# Designing a nanobody against an ABM domain-containing protein

A surface that mixes charged and greasy side chains poses a chemical problem: covering its nonpolar patches is favorable, but every charge stripped of water needs a new partner. The target here, an ABM domain-containing protein, offered such a site, with arginines among aromatic and aliphatic residues on helices, strands and loops.

Target sequence: MNRKAIEMYVVRRWYKTKPGEARRVATLVHRQAQAYHEAGQRGEFRVSYNSYTLPGDQDVVCLEWTDKTLETPTREGHTLPSEALKLGGEVRKLIESQRIEFLELLTIEKFQE

Starting nanobody: QVQLQESGGGLVQPGGSLTLSCAASGYTFSNYASGWFRQAPGKENEGVAAISKKGGGTTYADSVKGRFTISRDNAKDTVYLRMNSLKPEDTAIYYCASGYDRTLDEGEYDYWGQGTQVTVSS

A model of the two together, with the target as the first chain:
Amino acid sequence: MNRKAIEMYVVRRWYKTKPGEARRVATLVHRQAQAYHEAGQRGEFRVSYNSYTLPGDQDVVCLEWTDKTLETPTREGHTLPSEALKLGGEVRKLIESQRIEFLELLTIEKFQE
Amino acid sequence: QVQLQESGGGLVQPGGSLTLSCAASGYTFSNYASGWFRQAPGKENEGVAAISKKGGGTTYADSVKGRFTISRDNAKDTVYLRMNSLKPEDTAIYYCASGYDRTLDEGEYDYWGQGTQVTVSS
Repeated sequence: MNRKAIEMYVVRRWYKTKPGEARRVATLVHRQAQAYHEAGQRGEFRVSYNSYTLPGDQDVVCLEWTDKTLETPTREGHTLPSEALKLGGEVRKLIESQRIEFLELLTIEKFQE
Repeated sequence: QVQLQESGGGLVQPGGSLTLSCAASGYTFSNYASGWFRQAPGKENEGVAAISKKGGGTTYADSVKGRFTISRDNAKDTVYLRMNSLKPEDTAIYYCASGYDRTLDEGEYDYWGQGTQVTVSS
């Protein structure tokens, strides 16, 4: 039993899209993440967006996944999916910026008294 | 404020050498992979080289293997690209980038520099 290997991280990539492009970018981001997932290089993920239909920041997309280690030489010995490369370039043409954030999942054993 | 600043570009003759530097600030550089990308006039951006956050893993585009070396110094928050045996087709604006993963996929890089021009001509 290896309870220490179960530690989880949450990774989020936020995209600020060009005006009106959030749903298009979310679609491309989903397809890219799916290509990585099907190649065995990325785990479960979800994509969300806001395109003038919800409170908060508009023209935004969030790609979120969990990771066990954050040490990802996932390319070591693996071929990069060609579709993922193409989609990465397409997304970059439709956004103003992106950023990535890393969060540690708070579990009961990590509570601080 | 995240900032990446390239330097070391310039004009060089074919067969020559050049070393690019990229100074990072405003974030914990040692937690990120780094990459170099380039864009020639009228062409798509392409990945050149990438290095893992600890420096142990590298990846190169086929067109530069054996000629270019990526390295990093986490104590100085700096990534380098040493370019040897330069060819006219290496002429481009070179960008450094930081991201989650060592890859030539530009979409996996979240922070980008402004670029430095490298021109290889006789």

Numbering runs sequentially along each chain, without an antibody scheme. All structures were predictions, and every binding outcome was computed from them rather than measured. Each round mutated the incumbent, the best design so far.

## Round 1: D105F and G107L

Together, the CDR3 mutations D105F and G107L were predicted to destabilize the complex severely. D105 had hydrogen-bonded to the target's Q32 and Y36 and lain against its L80 and L85, while the G107 backbone bonded to target Q98. The variant could not be placed reliably. Lost hydrogen bonds or added bulk could each have been responsible.

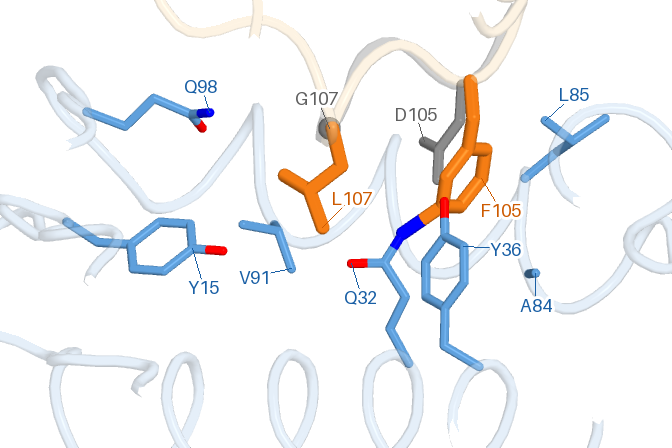
D105F and G107L near target Q32, Y36, L85 and Q98, with old side chains gray, new ones orange and target residues blue. The close-ups each come from a single predicted structure, whose polar contacts are dashed; the text counts only contacts that most of the models share.

## Round 2: D105N and D110E

Pairing D105N with D110E, also in CDR3, brought a large predicted destabilization. Asparagine kept the shape of D105 but removed its charge. Glutamate lengthened D110, which had formed a salt bridge with target R13 and a hydrogen bond with Q98. No dependable structure emerged, and this round could not separate the two effects.

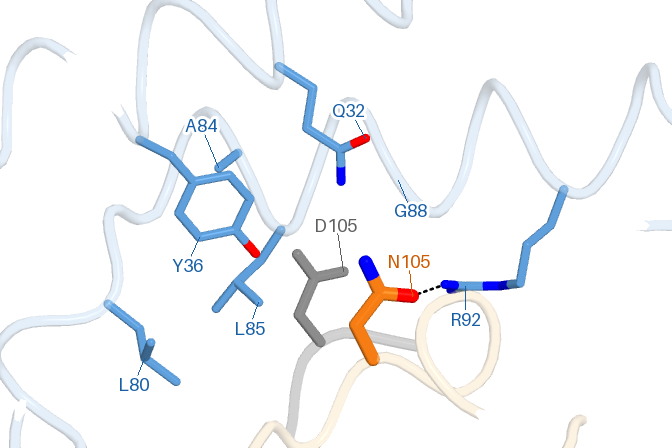
D105N with target Q32, Y36, L80 and L85.

## Round 3: E106D

E106D, in CDR3, was predicted to destabilize the complex greatly. E106 had rested against G89 and R92 of a target helix, forming a salt bridge with the arginine. The variant's position was uncertain, but aspartate, one methylene shorter, may have lacked the necessary reach.

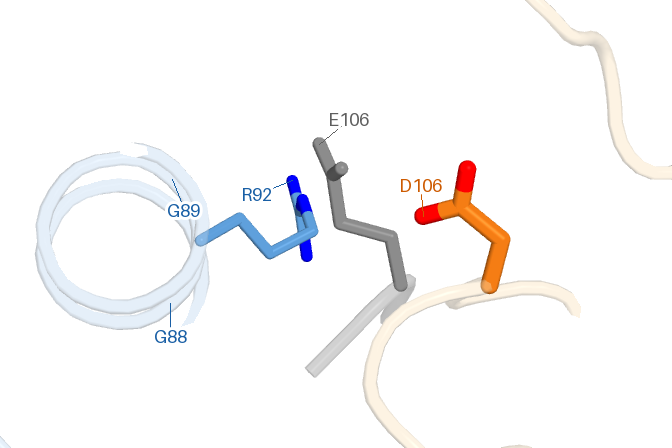
E106D beside target G88, G89 and R92.

## Round 4: G107H

With G107H, predicted stability fell sharply. Glycine had bonded to target Q98 through its backbone, and the histidine variant found no convincing placement. Both substitutions at this position added bulk, suggesting that the loop had little room or needed glycine's conformational freedom.

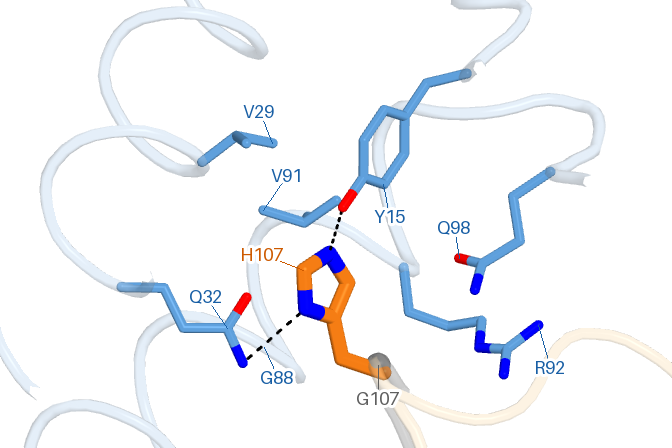
G107H among target Y15, Q32, V91 and Q98.

## Round 5: T103I

The CDR3 mutation T103I left predicted stability essentially unchanged. Threonine had only grazed target L80, whereas isoleucine nestled against both L80 and Y36. A nonpolar side chain suited those neighbors, but the added contact brought no clear benefit, and the starting design remained the incumbent.

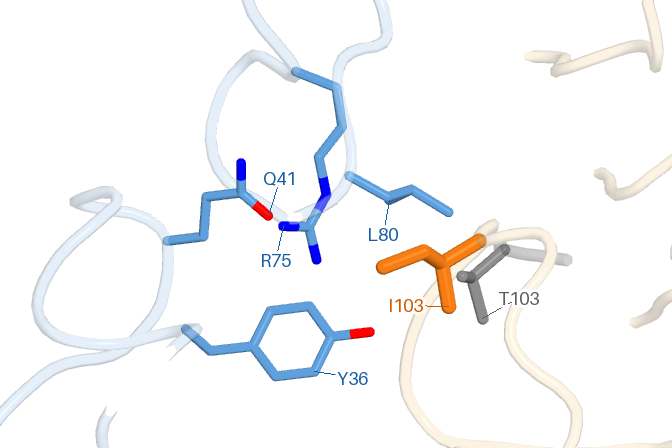
T103I near target Y36, R75 and L80.

## Round 6: D105V

D105V was predicted to destabilize the complex substantially. Valine might have suited the target's L80 and L85, but it could not replace aspartate's hydrogen bonds to Q32 and Y36. Although the new geometry was unresolved, this single mutation suggested that the polar contacts mattered.

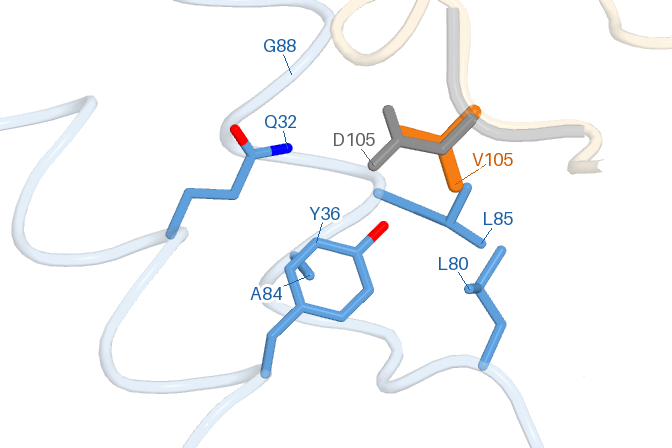
D105V laid onto the earlier design's pose, with target Q32, Y36, L80 and L85.

## Round 7: Y109W

Y109W, in CDR3, was predicted to stabilize the complex and became the incumbent. Both tyrosine and tryptophan bonded to target Q98 through the backbone, so direct contacts did not explain the gain. The binder's Y111 acquired a hydrogen bond to the backbone of target I100, so perhaps the larger ring adjusted the loop.

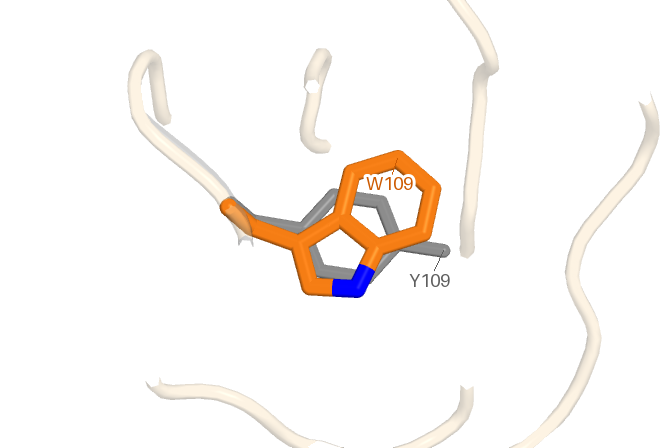
Y109W, with no target residue close enough to be drawn.

## Round 8: E106W

A steep loss of predicted stability followed E106W. The glutamate had lain against target G89 and R92, and the variant had no trustworthy pose. A rigid, neutral indole was probably a poor substitute for a slender acid beside arginine.

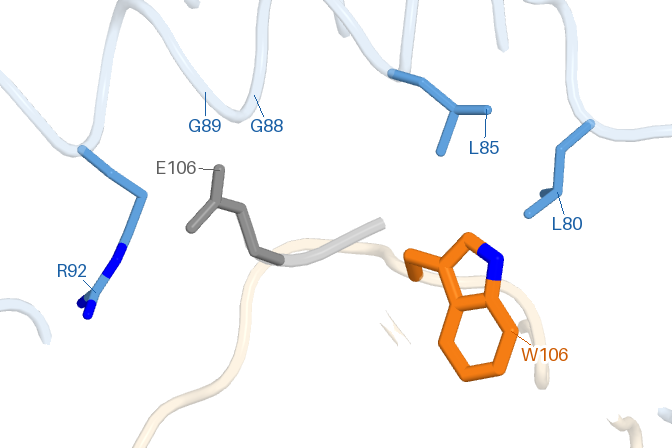
E106W laid onto the earlier design's pose, near target G88, G89 and R92.

## Round 9: E106G

E106G was also predicted to be strongly destabilizing. It removed the side chain that had met target G89 and R92, and the binder's placement became uncertain. Shorter, bulkier and absent side chains had all fared badly, implying a need for both glutamate's length and its charge.

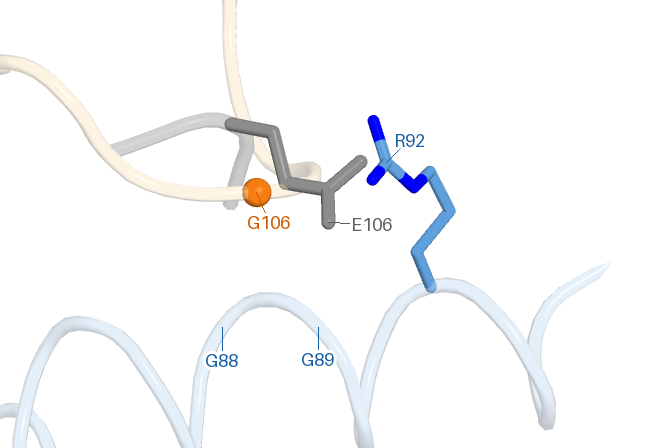
E106G beside target G88, G89 and R92.

## Round 10: T58A and E108N

Combining T58A in CDR2 with E108N in CDR3 was predicted to destabilize the complex markedly. T58 had made no consistent target contact, whereas E108 had begun with salt bridges to the target's R13 and R42. No reliable model resulted. Losing that acid was the likelier cause, although neither mutation was tested alone.

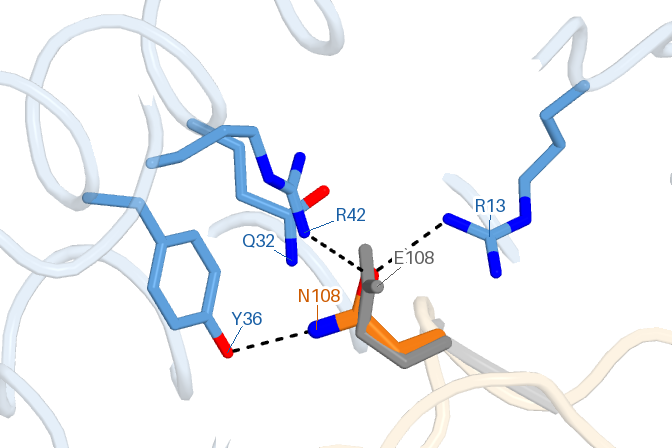
E108N with target R13, Q32, Y36 and R42.

## Round 11: D110E

On its own, D110E was predicted to stabilize the complex, and it joined Y109W in the incumbent. Aspartate had touched the target's R13, Q98, R99 and I100. Glutamate kept the packing against Q98 and R99, but showed neither the R13 salt bridge nor the Q98 hydrogen bond in this model.

Elsewhere, binder Y100 gained a hydrogen bond to the backbone of target L70, and binder E108 settled against R13. Binder Y32, K54 and Y100 lost contacts with target F102, E71 and W65, respectively. This mixed exchange did not clearly explain the gain. The result did cast suspicion on D105N in round 2, although that design lacked Y109W.

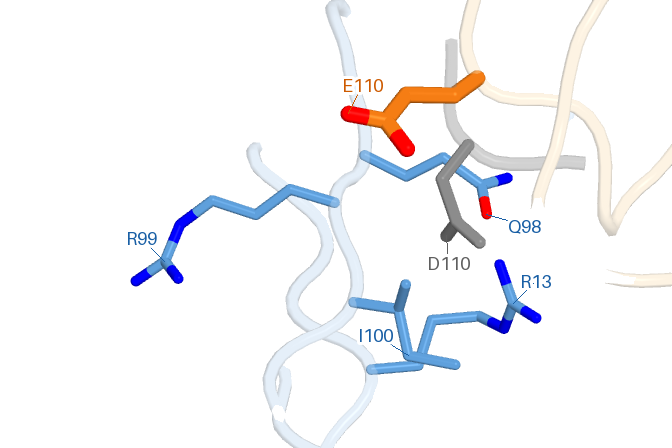
D110E alongside target R13, Q98, R99 and I100.

## Round 12: D105T

For D105T, the predicted destabilization was large. Aspartate had still bonded to target Q32 and Y36 and touched L85, while the threonine variant could not be positioned with confidence. Every replacement tried here was neutral, suggesting that these two hydrogen-bond donors favored a carboxylate over mere polarity.

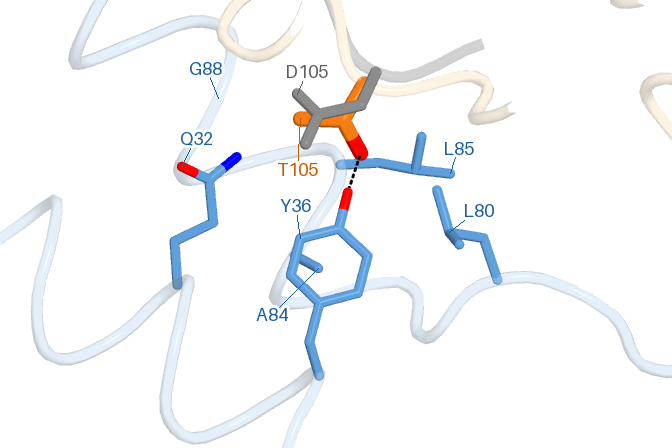
D105T laid onto the earlier design's pose, near target Q32, Y36 and L85.

## Round 13: T58K

T58K made no appreciable difference to predicted stability and was not kept. Threonine had lacked a lasting contact, and lysine merely brushed target E76. Opposite charges that meet loosely probably remain hydrated and contribute little.

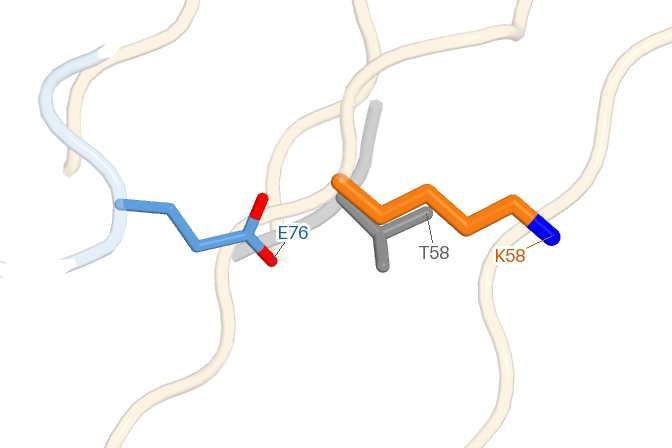
T58K near target E76.

## Round 14: E106D

Repeated on the incumbent carrying Y109W and D110E, E106D was again predicted to destabilize the complex severely. Glutamate had retained its G89 contact and R92 salt bridge on the target, while aspartate yielded no credible arrangement. Charge alone again appeared insufficient.

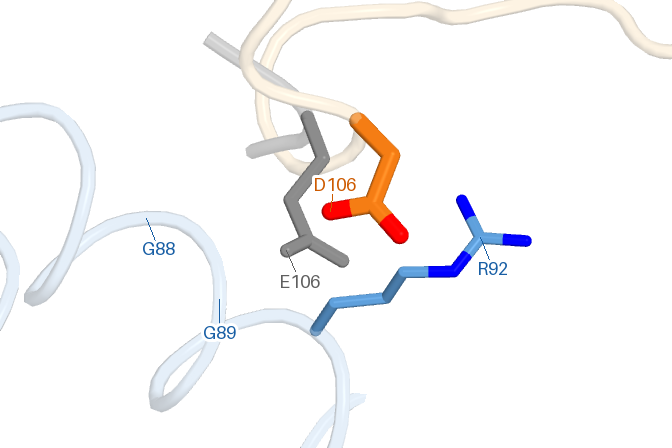
E106D with target G88, G89 and R92.

## Round 15: D101G

Predicted stability dropped steeply with the CDR3 mutation D101G. D101 lay against target T72, and in the starting design it had also formed a salt bridge with R75. The variant's binding mode was unclear. Glycine may have both removed useful contact and loosened the loop.

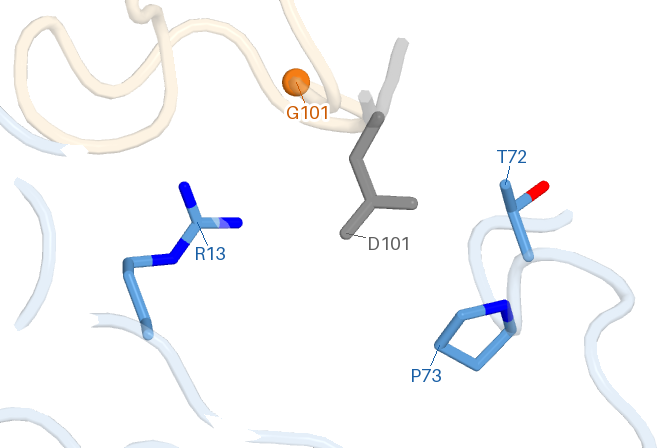
D101G laid onto the earlier design's pose, near target R13, T72 and P73.

## Round 16: R102Y and T103I

The CDR3 pair R102Y and T103I was predicted to stabilize the complex and was kept. Binder R102 had made a backbone hydrogen bond to target T74. Tyrosine instead lay against target R75 and bonded to its backbone, while isoleucine turned a glancing L80 contact into packing against Y36, R75 and L80. Binder T59 also reached R75, and E108 lost its packing against R13.

Replacing a positive charge near R75 with an aromatic ring plausibly helped. T103I alone had been neutral in an earlier background, but R102Y was never isolated, so the credit belonged to the pair.

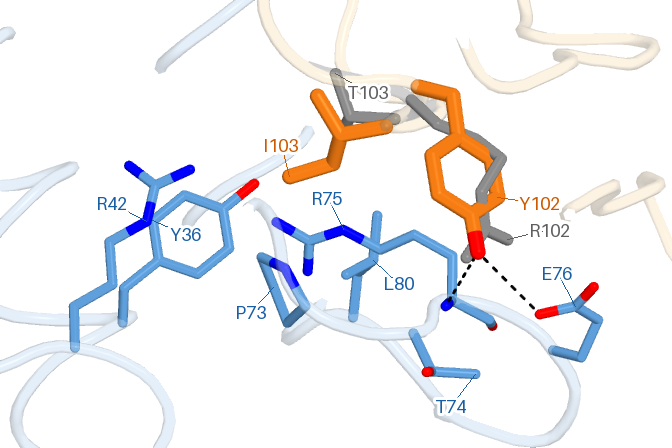
R102Y and T103I near target Y36, T74, R75 and L80.

## The final design

The best design carried R102Y, T103I, Y109W and D110E. It was predicted to form a much more stable complex than the start, with a confidently modelled interface in which E110 did form a salt bridge with target R13.

Final nanobody: QVQLQESGGGLVQPGGSLTLSCAASGYTFSNYASGWFRQAPGKENEGVAAISKKGGGTTYADSVKGRFTISRDNAKDTVYLRMNSLKPEDTAIYYCASGYDYILDEGEWEYWGQGTQVTVSS

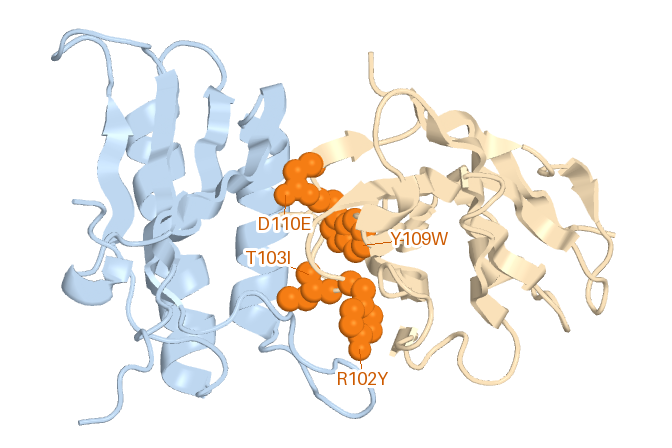
The whole final complex, with the target pale blue, the binder pale orange and side chains that differ from the start as orange spheres.

## What this target wants

The predictions favored an acidic CDR3 with precise geometry: D101 by target T72 and R75, D105 bonding to Q32 and Y36, E106 reaching R92, E108 bridging R13 and R42, and E110 alongside R13, Q98 and R99. Glycine at binder position 107 held its backbone against target Q98.

They also favored tryptophan at binder position 109, and Y102 with I103 around target R75, Y36 and L80. Binder Y100 covered target I100 and F102, and framework residues E44 and W112 met target K93 and R92, though these three were never varied.

The changes to avoid, by these predictions, were neutral residues at binder position 105, departures from glutamate at 106, bulk at 107, glycine at 101 and, less certainly, loss of the acid at 108.